Scientist: The binder covers a largely hydrophobic patch of strands and loops, with some charged residues, on ribosome maturation factor RimM from Bacteroidales.

The target sequence is: MITREDCFKVGEVAKTHNLQGEVVITTDSDLLEKYADEPVFLLLDGAPVPFFIADEGLTVRNHTSYIVKFDYVDTLAQAGRLVGCEVLFEKELLEGQEPEESGYDIFELIGFEVKDQVSEETGEVADVADYSGNVVLTVSIMNKEILLPFSENYICKIDFEHSRLLVQIPRELVELN

The starting minibinder, 63 residues long, is: NFYNMEVNPVVAMQYLKFMARGTGLTKEAIEFFRKKNGGRDEITVKEVQEIFDEFMALKAAQQ

Backbone model:
């Protein structure tokens, strides 16, 4: 099941638009246009609930808002229930995006705390090297420096708020160093 | 818990469309739900899932 932690906020349902169930969604981004064929999640009673935009159900209202027709939302009363809901997308929706201009430089990971799920030890990112697109972290942990490829096989989670990296380091990589 | 969350028919149909993604059977699943639900205004997410699973079992048996 999709949890709130799996999502990020892109806007909110500001008001109803008409008697046919359309709503006004305010947002600072164009993600509704980009992902109009994907489920949008509305936060209802603390849970992300999927909603689908109807065919041709998205109209630009102004610079910061859209008129949206959701499938099965056909009356003013049904639309009114959605007013005030946070509008969310799944974080995984963006995983196919190149991060070059997205908001972090891979070298910002230098100095992050590292927690290894395998050994349960704590360490630090000592260095980052980019070998023609093959990014490798140098992790200082267990009084060693371990070369860890920057990939989903080894990197479990990146917490920029707390400057922490959750990893899983195979024993063979520990033993090679 | 999430499965005990009660939802209205509009929300139930959104969940059914979400569950039926990629099957090509969304319209039929919605019709099956409407007949099975019998006009109730409150149904749990668990019950929506059970109705969908029953629908898919019936479709599989037809193949």
């Amino acid at each position: 099941m999709i949890t709130r932690e799996d999502c990020f906020k892109v806007g909110e349902v500001a008001k109803t638009h008409n008697l046919q169930g359309e709503v006004v969604i305010t947002t600072d981004s164009d993600l509704l246009e980009k992902y109009a064929d994907e489920p949008v999640f509305l936060l209802l009673d603390g849970a992300p609930v999927p909603f689908f935009i109807a065919d041709e159900g998205l109209t630009v209202r102004n610079h910061t808002s859209y008129i949206v027709k959701f499938d099965y939302v056909d009356t003013l009363a049904q639309a009114g229930r959605l007013v005030g809901c946070e509008v969310l997308f799944e974080k995984e929706l963006l995983e196919g995006q190149e991060p070059e201009e997205s908001g972090y430089d891979i070298f910002e990971l230098i100095g992050f705390e590292v927690k290894d799920q395998v050994s349960e030890e704590t360490g630090e990112v000592a260095d980052v090297a980019d070998y023609s697109g093959n990014v490798v972290l140098t992790v200082s942990i267990m009084n060693k420096e371990i070369l860890l490829p920057f990939s989903e096989n080894y990197i479990c989670k990146i917490d920029f708020e707390h400057s922490r990296l959750l990893v899983q380091i195979p024993r063979e990589l520990v033993e090679l160093n | 818990n999430f499965y005990n969350m009660e939802v209205n028919p509009v929300v139930a149909m959104q969940y059914l469309k979400f569950m039926a993604r990629g099957t090509g059977l969304t319209k039929e699943a919605i019709e099956f739900f409407r007949k099975k639900n019998g006009g109730r205004d409150e149904i749990t997410v668990k019950e929506v899932q059970e109705i969908f699973d029953e629908f898919m079992a019936l479709k599989a048996a037809q193949q």

How do they fit together?

Colleague: Mostly through the binder's first helix, which lies against the target from Pro39, Pro50 and Phe52 across to Asp71 and Tyr72. Every structure and effect on binding here comes from computation, not experiment. Each mutant is built on, and compared with, the best design so far, the template.

Scientist: What do the binder substitutions p.Arg21Lys and p.Ile30Arg do together?

Colleague: Predicted affinity falls sharply. The binder's loop residue Arg21 rests on the target's Pro39 and Phe52, and its second-helix Ile30 on Tyr72, but the mutant has no reliable placement. Either shortening residue 21 or charging residue 30 could be responsible.

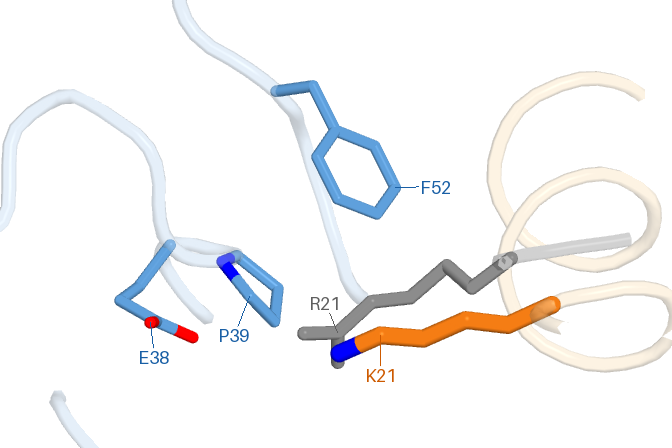
The p.Arg21Lys substitution, old side chain gray and new orange, with target Glu38, Pro39 and Phe52 in blue. Only one of the repeated predictions is pictured each time, with dashes for its possible hydrogen bonds; the text goes by what most predictions agree on, which may be fewer bonds.

Scientist: And p.Ile30Met alone?

Colleague: That is a predicted loss. Methionine only grazes target Tyr72, suggesting that branched isoleucine fits the ring better than a flexible chain. A new contact between binder Phe18 and target Ile2 does not compensate.

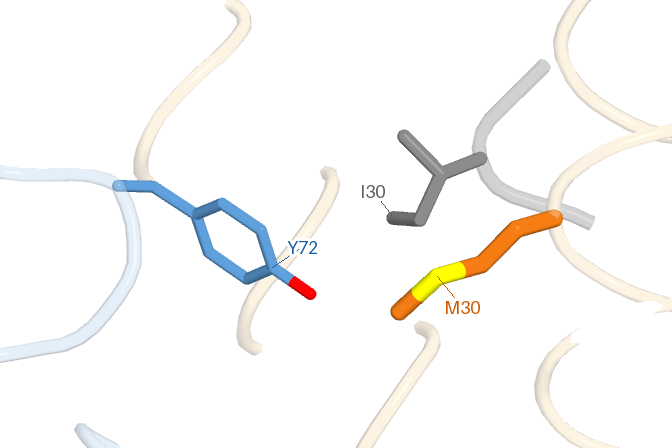
The p.Ile30Met substitution beside target Tyr72.

Scientist: What about p.Gln14Phe, in the first helix?

Colleague: Predicted affinity decreases greatly. Gln14 sits against target Phe51 and Tyr72 and hydrogen-bonds to the backbone of Phe52 and Asp71. Phenylalanine's bulky ring cannot make those bonds, which may be why no convincing complex emerges.

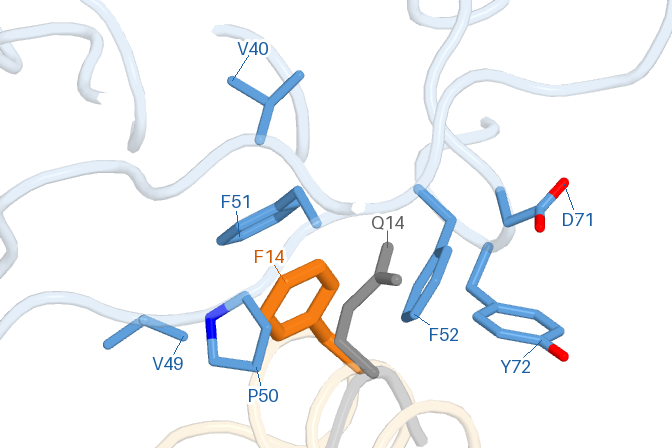
The p.Gln14Phe mutant laid onto the template's pose, near target Phe51, Phe52, Asp71 and Tyr72.

Scientist: And a smaller residue, p.Gln14Val?

Colleague: It is also expected to be a much weaker binder, with no dependable pose. Valine likewise lacks glutamine's amide, so the shared problem seems to be lost hydrogen bonding rather than size alone.

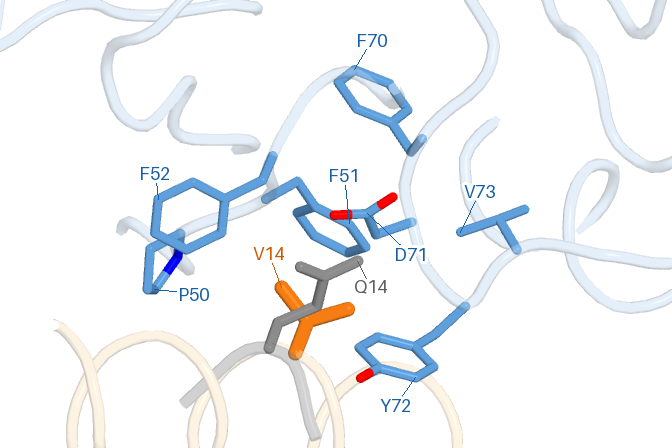
The p.Gln14Val substitution among target Phe51, Phe52, Asp71 and Tyr72.

Scientist: How does its neighbour p.Tyr15Gln fare?

Colleague: Predicted affinity is about the same, so the template keeps tyrosine. The ring lies on target Val49 and Pro50, whereas glutamine just brushes Pro50. New contacts from binder Met5 to target Leu44 and binder Gln14 to target Asp71 may offset that.

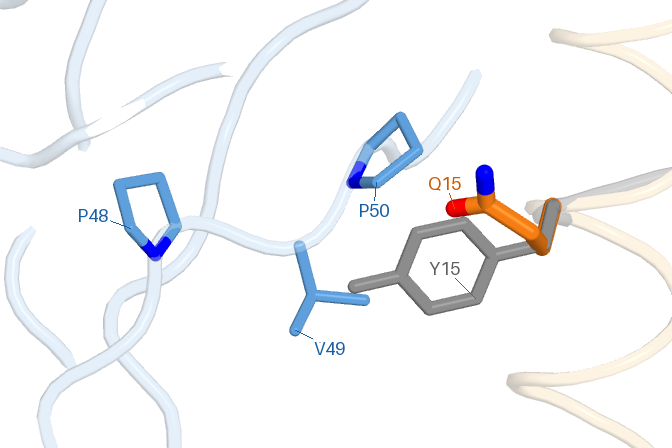
The p.Tyr15Gln substitution beside target Pro48, Val49 and Pro50.

Scientist: What happens with p.Lys17Ala, further along that helix?

Colleague: Predicted affinity decreases. Alanine still touches target Phe52 but loses lysine's salt bridge to Asp71. Binder Val10 and Gln14 also lose contact with target Tyr72, and Gln14 its bond to the Phe52 backbone, so the charge pair may steady the whole helix.

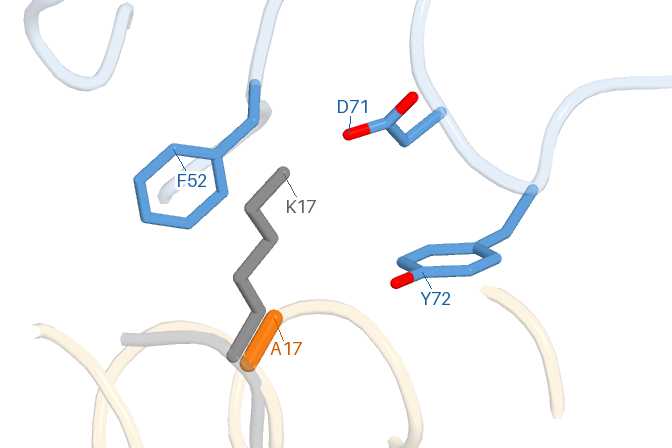
The p.Lys17Ala substitution with target Phe52, Asp71 and Tyr72.

Scientist: Back in the loop, what about p.Arg21Tyr?

Colleague: Predicted affinity hardly moves, and arginine stays. Tyrosine preserves the packing against target Pro39 and Phe52 and hydrogen-bonds to Glu38, so a ring can apparently stand in for arginine's long chain. Binder Phe2 meanwhile trades target Met1 for Val49.

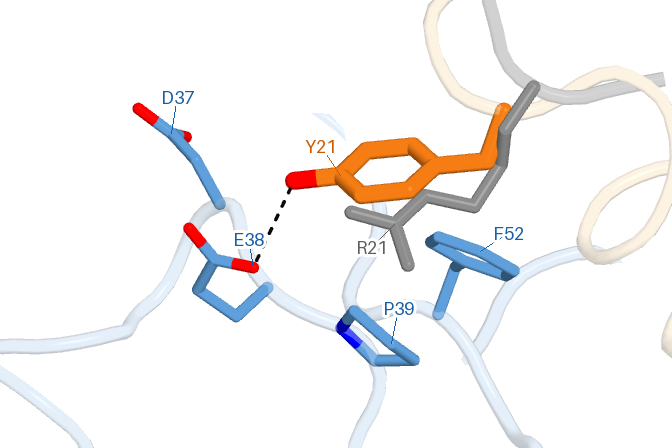
The p.Arg21Tyr substitution near target Asp37, Glu38, Pro39 and Phe52.

Scientist: And p.Lys17Trp?

Colleague: By the model, this mutant is far less likely to bind, and its placement is uncertain. Tryptophan cannot form the salt bridge to target Asp71, and since it fares worse than alanine, its bulk may also crowd Phe52.

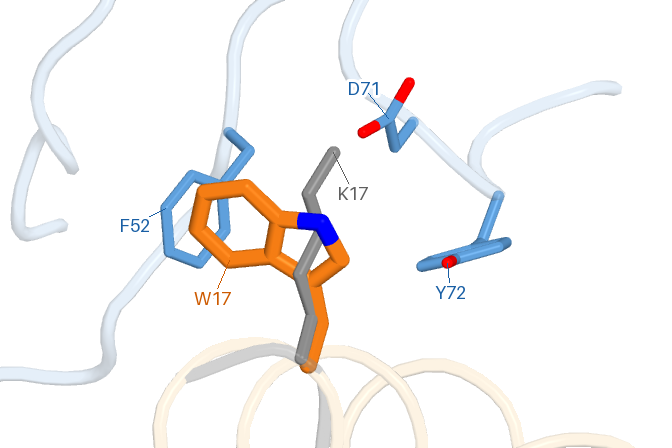
The p.Lys17Trp mutant laid onto the template's pose, with target Phe52, Asp71 and Tyr72.

Scientist: What does the charge reversal p.Glu6Lys do?

Colleague: Predicted affinity rises, and this mutant becomes the template. Neither residue at this loop position keeps a consistent contact with the target, though the binder shifts its pose. The contacts don't explain the gain; less repulsion from the acidic target is one possibility.

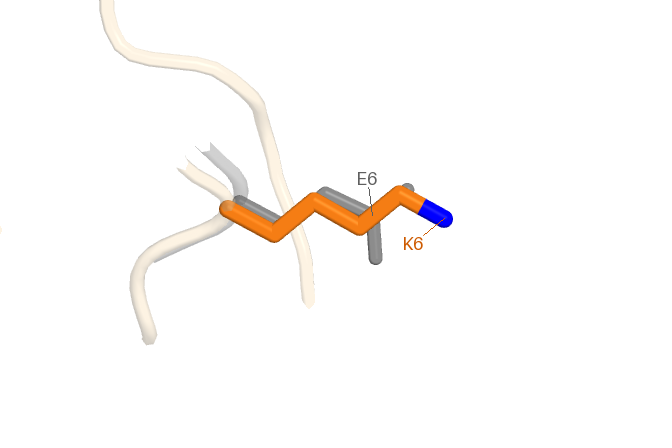
The p.Glu6Lys substitution, with no target residue close enough to draw.

Scientist: With Lys6 in place, how does p.Lys17Val do?

Colleague: It brings a large predicted loss, without a trustworthy pose. Lysine's salt bridge to target Asp71 is again impossible. Branched valine also suits helices less well than alanine and may sit awkwardly on target Phe52.

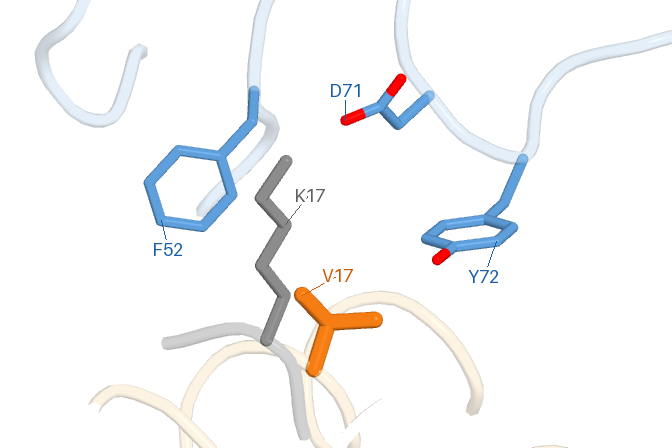
The p.Lys17Val substitution beside target Phe52, Asp71 and Tyr72.

Scientist: And p.Arg21Ala?

Colleague: Predicted affinity falls steeply, and no clear binding arrangement remains. In this template, Arg21 forms a salt bridge with target Glu38 besides covering Pro39 and Phe52. Tyrosine reaches all three in the earlier background, whereas alanine is probably too short.

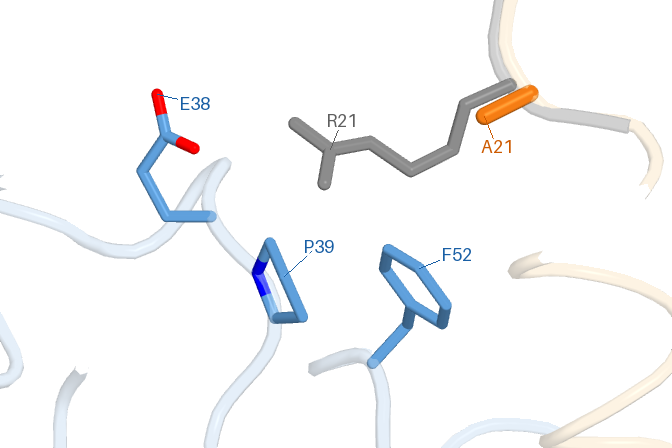
The p.Arg21Ala substitution with target Glu38, Pro39 and Phe52.

Scientist: What if p.Gln14Phe is combined with p.Arg21Lys?

Colleague: The pair is expected to be a far weaker binder and cannot be placed reliably. Phenylalanine forfeits the bonds to the target's Phe52 and Asp71 backbone and is damaging alone, so it could account for this. Whether lysine can replace arginine at target Glu38 remains open.

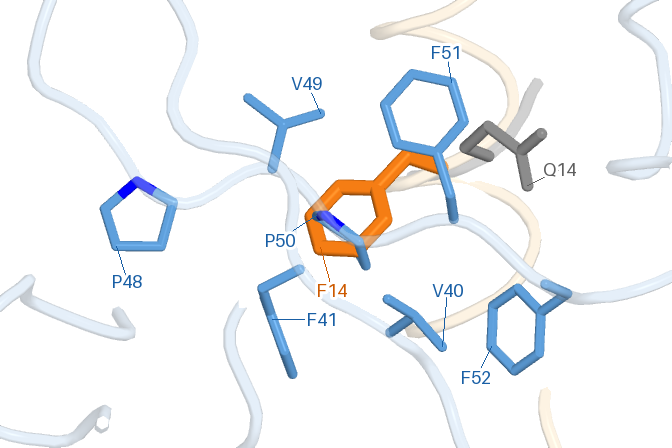
The p.Gln14Phe substitution, with the double mutant laid onto the template's pose, near target Pro50, Phe51 and Phe52.

Scientist: Near the binder's N-terminus, what about p.Tyr3Phe?

Colleague: Predicted affinity is essentially unchanged, and the template stands. Without its hydroxyl, this loop residue no longer rests on target Met1, and binder Phe2 leaves target Ala47. Those contacts seem to contribute little.

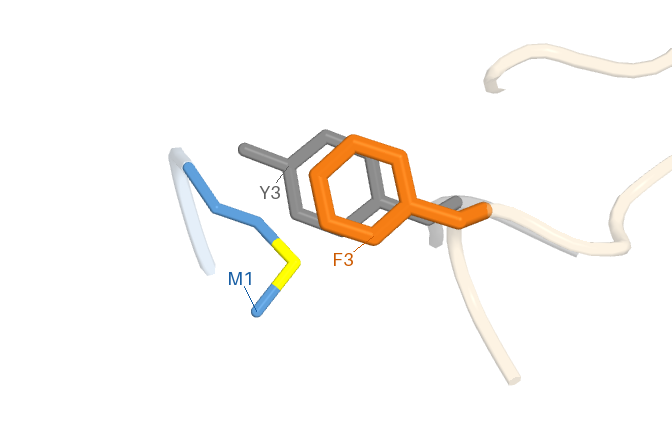
The p.Tyr3Phe substitution beside target Met1.

Scientist: How about p.Gln14His?

Colleague: Predicted affinity increases, and His14 joins Lys6 in the template. Histidine keeps the hydrogen bonds to the backbone of target Phe52 and Asp71, while its packing extends from Phe51 and Tyr72 to include Pro50, Phe52 and Asp71. It appears to offer a flat surface together with the polar atoms that phenylalanine and valine lack.

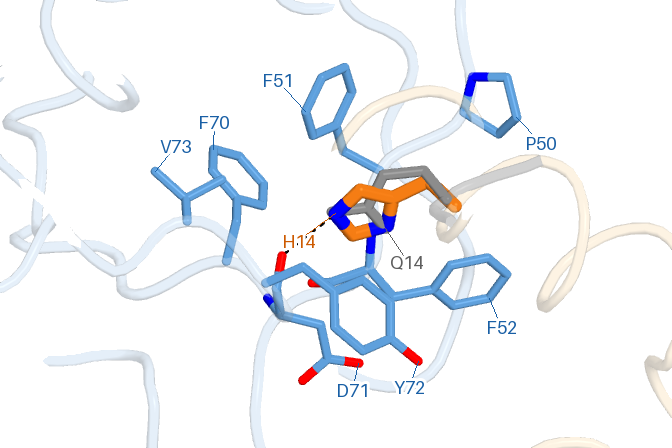
The p.Gln14His substitution among target Pro50, Phe51, Phe52, Asp71 and Tyr72.

Scientist: And next door, p.Met13Glu?

Colleague: The predicted loss is large, with no credible pose. Met13 lies against target Tyr72. Glutamate probably puts a water-seeking charge against that ring, close to the target's negative Asp71.

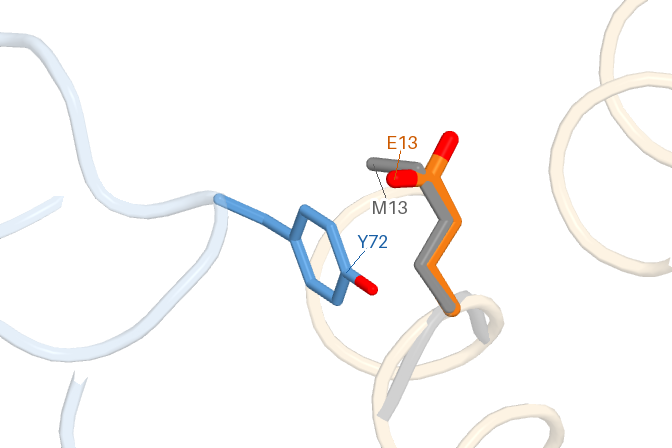
The p.Met13Glu mutant laid onto the template's pose, beside target Tyr72.

Scientist: What about p.Met13Glu together with p.Asp41Glu?

Colleague: Again, predicted affinity decreases sharply and the complex is poorly defined. The binder's loop residue Asp41 has no lasting target contact in the template. Losing methionine from target Tyr72 is the likelier cause, and lengthening residue 41 offers no rescue.

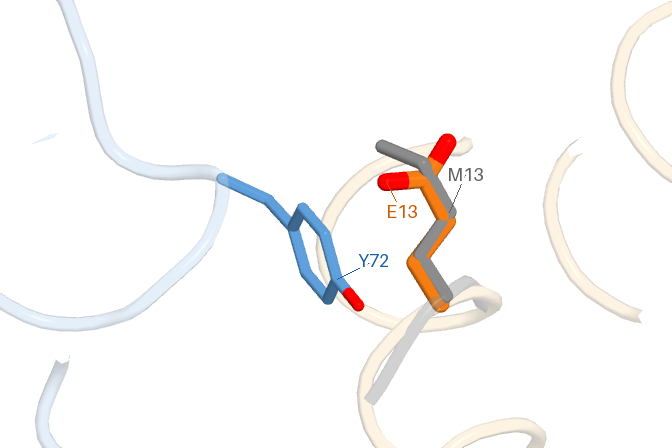
The p.Met13Glu substitution, with the double mutant laid onto the template's pose, beside target Tyr72.

Scientist: What does p.Phe18Tyr do in the first helix?

Colleague: Predicted affinity holds roughly level, so phenylalanine stays. Either ring nestles against target Pro39, Phe41, Pro50 and Phe52. This hydrophobic patch seems to tolerate the hydroxyl without rewarding it.

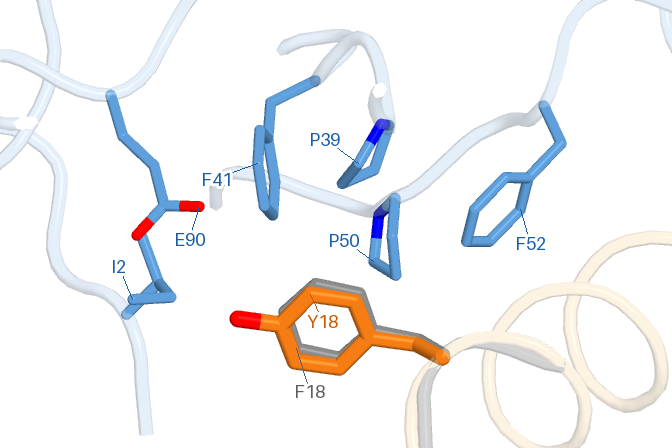
The p.Phe18Tyr substitution, with the old binder laid onto the new pose, near target Pro39, Phe41, Pro50 and Phe52.

Scientist: And p.Val11Pro with p.Thr26Ile?

Colleague: Together they give a predicted gain, and both are kept. Val11 only skims target Leu44, Val49 and Phe51, whereas proline settles against Leu44 and Phe51. It sits near the start of the first helix, where proline is often tolerated. Residue 26, in the second helix, hardly reaches target Tyr72 in either form. Binder Asp41 gains a salt bridge to target Arg81, while binder His14 loses target Pro50 and binder Tyr15 loses target Val49. Neither substitution can be credited alone.

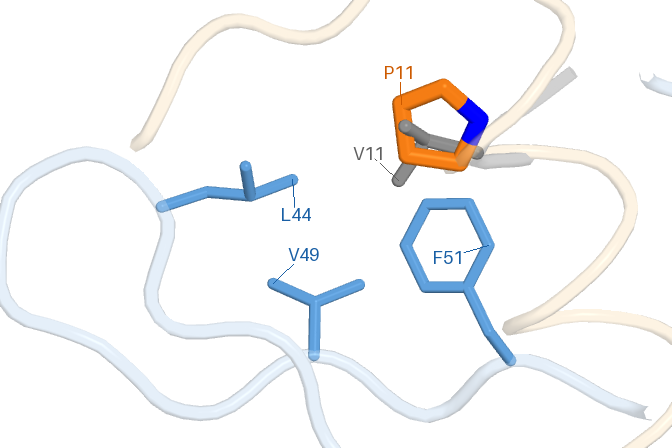
The p.Val11Pro substitution beside target Leu44, Val49 and Phe51.

Scientist: Which design comes out best overall?

Colleague: The one carrying p.Glu6Lys, p.Val11Pro, p.Gln14His and p.Thr26Ile. Its predicted affinity is far above that of the start, and its interface is modelled with confidence.

Its sequence is: NFYNMKVNPVPAMHYLKFMARGTGLIKEAIEFFRKKNGGRDEITVKEVQEIFDEFMALKAAQQ

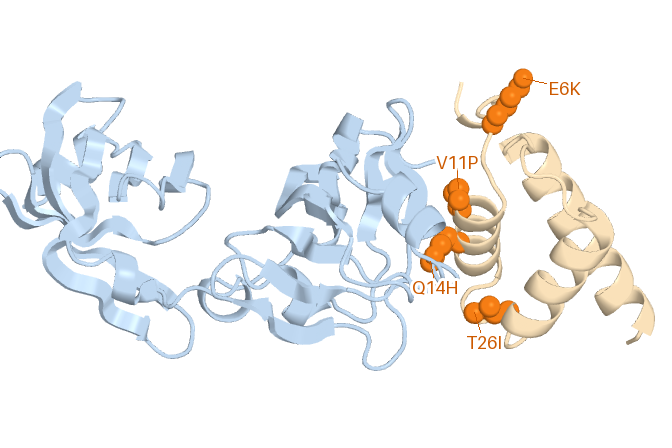
The final complex, target pale blue and binder pale orange, with side chains that differ from the start as orange spheres.

Scientist: So what does this target want from a binder?

Colleague: The predictions favor a helix that combines hydrophobic packing with well-placed polar groups. Binder position 14 needs to hydrogen-bond to the backbone of target Phe52 and Asp71, with histidine preferred to glutamine. Position 17 favors lysine, paired with target Asp71, and position 18 accepts phenylalanine or tyrosine. Position 21 appears to need reach, from arginine or tyrosine. Nonpolar Met13 and Ile30 suit the target's Tyr72.

The predictions also favor Lys6, for unclear reasons, and Pro11 with Ile26 as a pair, while positions 3 and 15 look more forgiving. They argue against purely hydrophobic side chains at 14, losing the positive charge at 17, glutamate at 13, alanine at 21 and methionine at 30.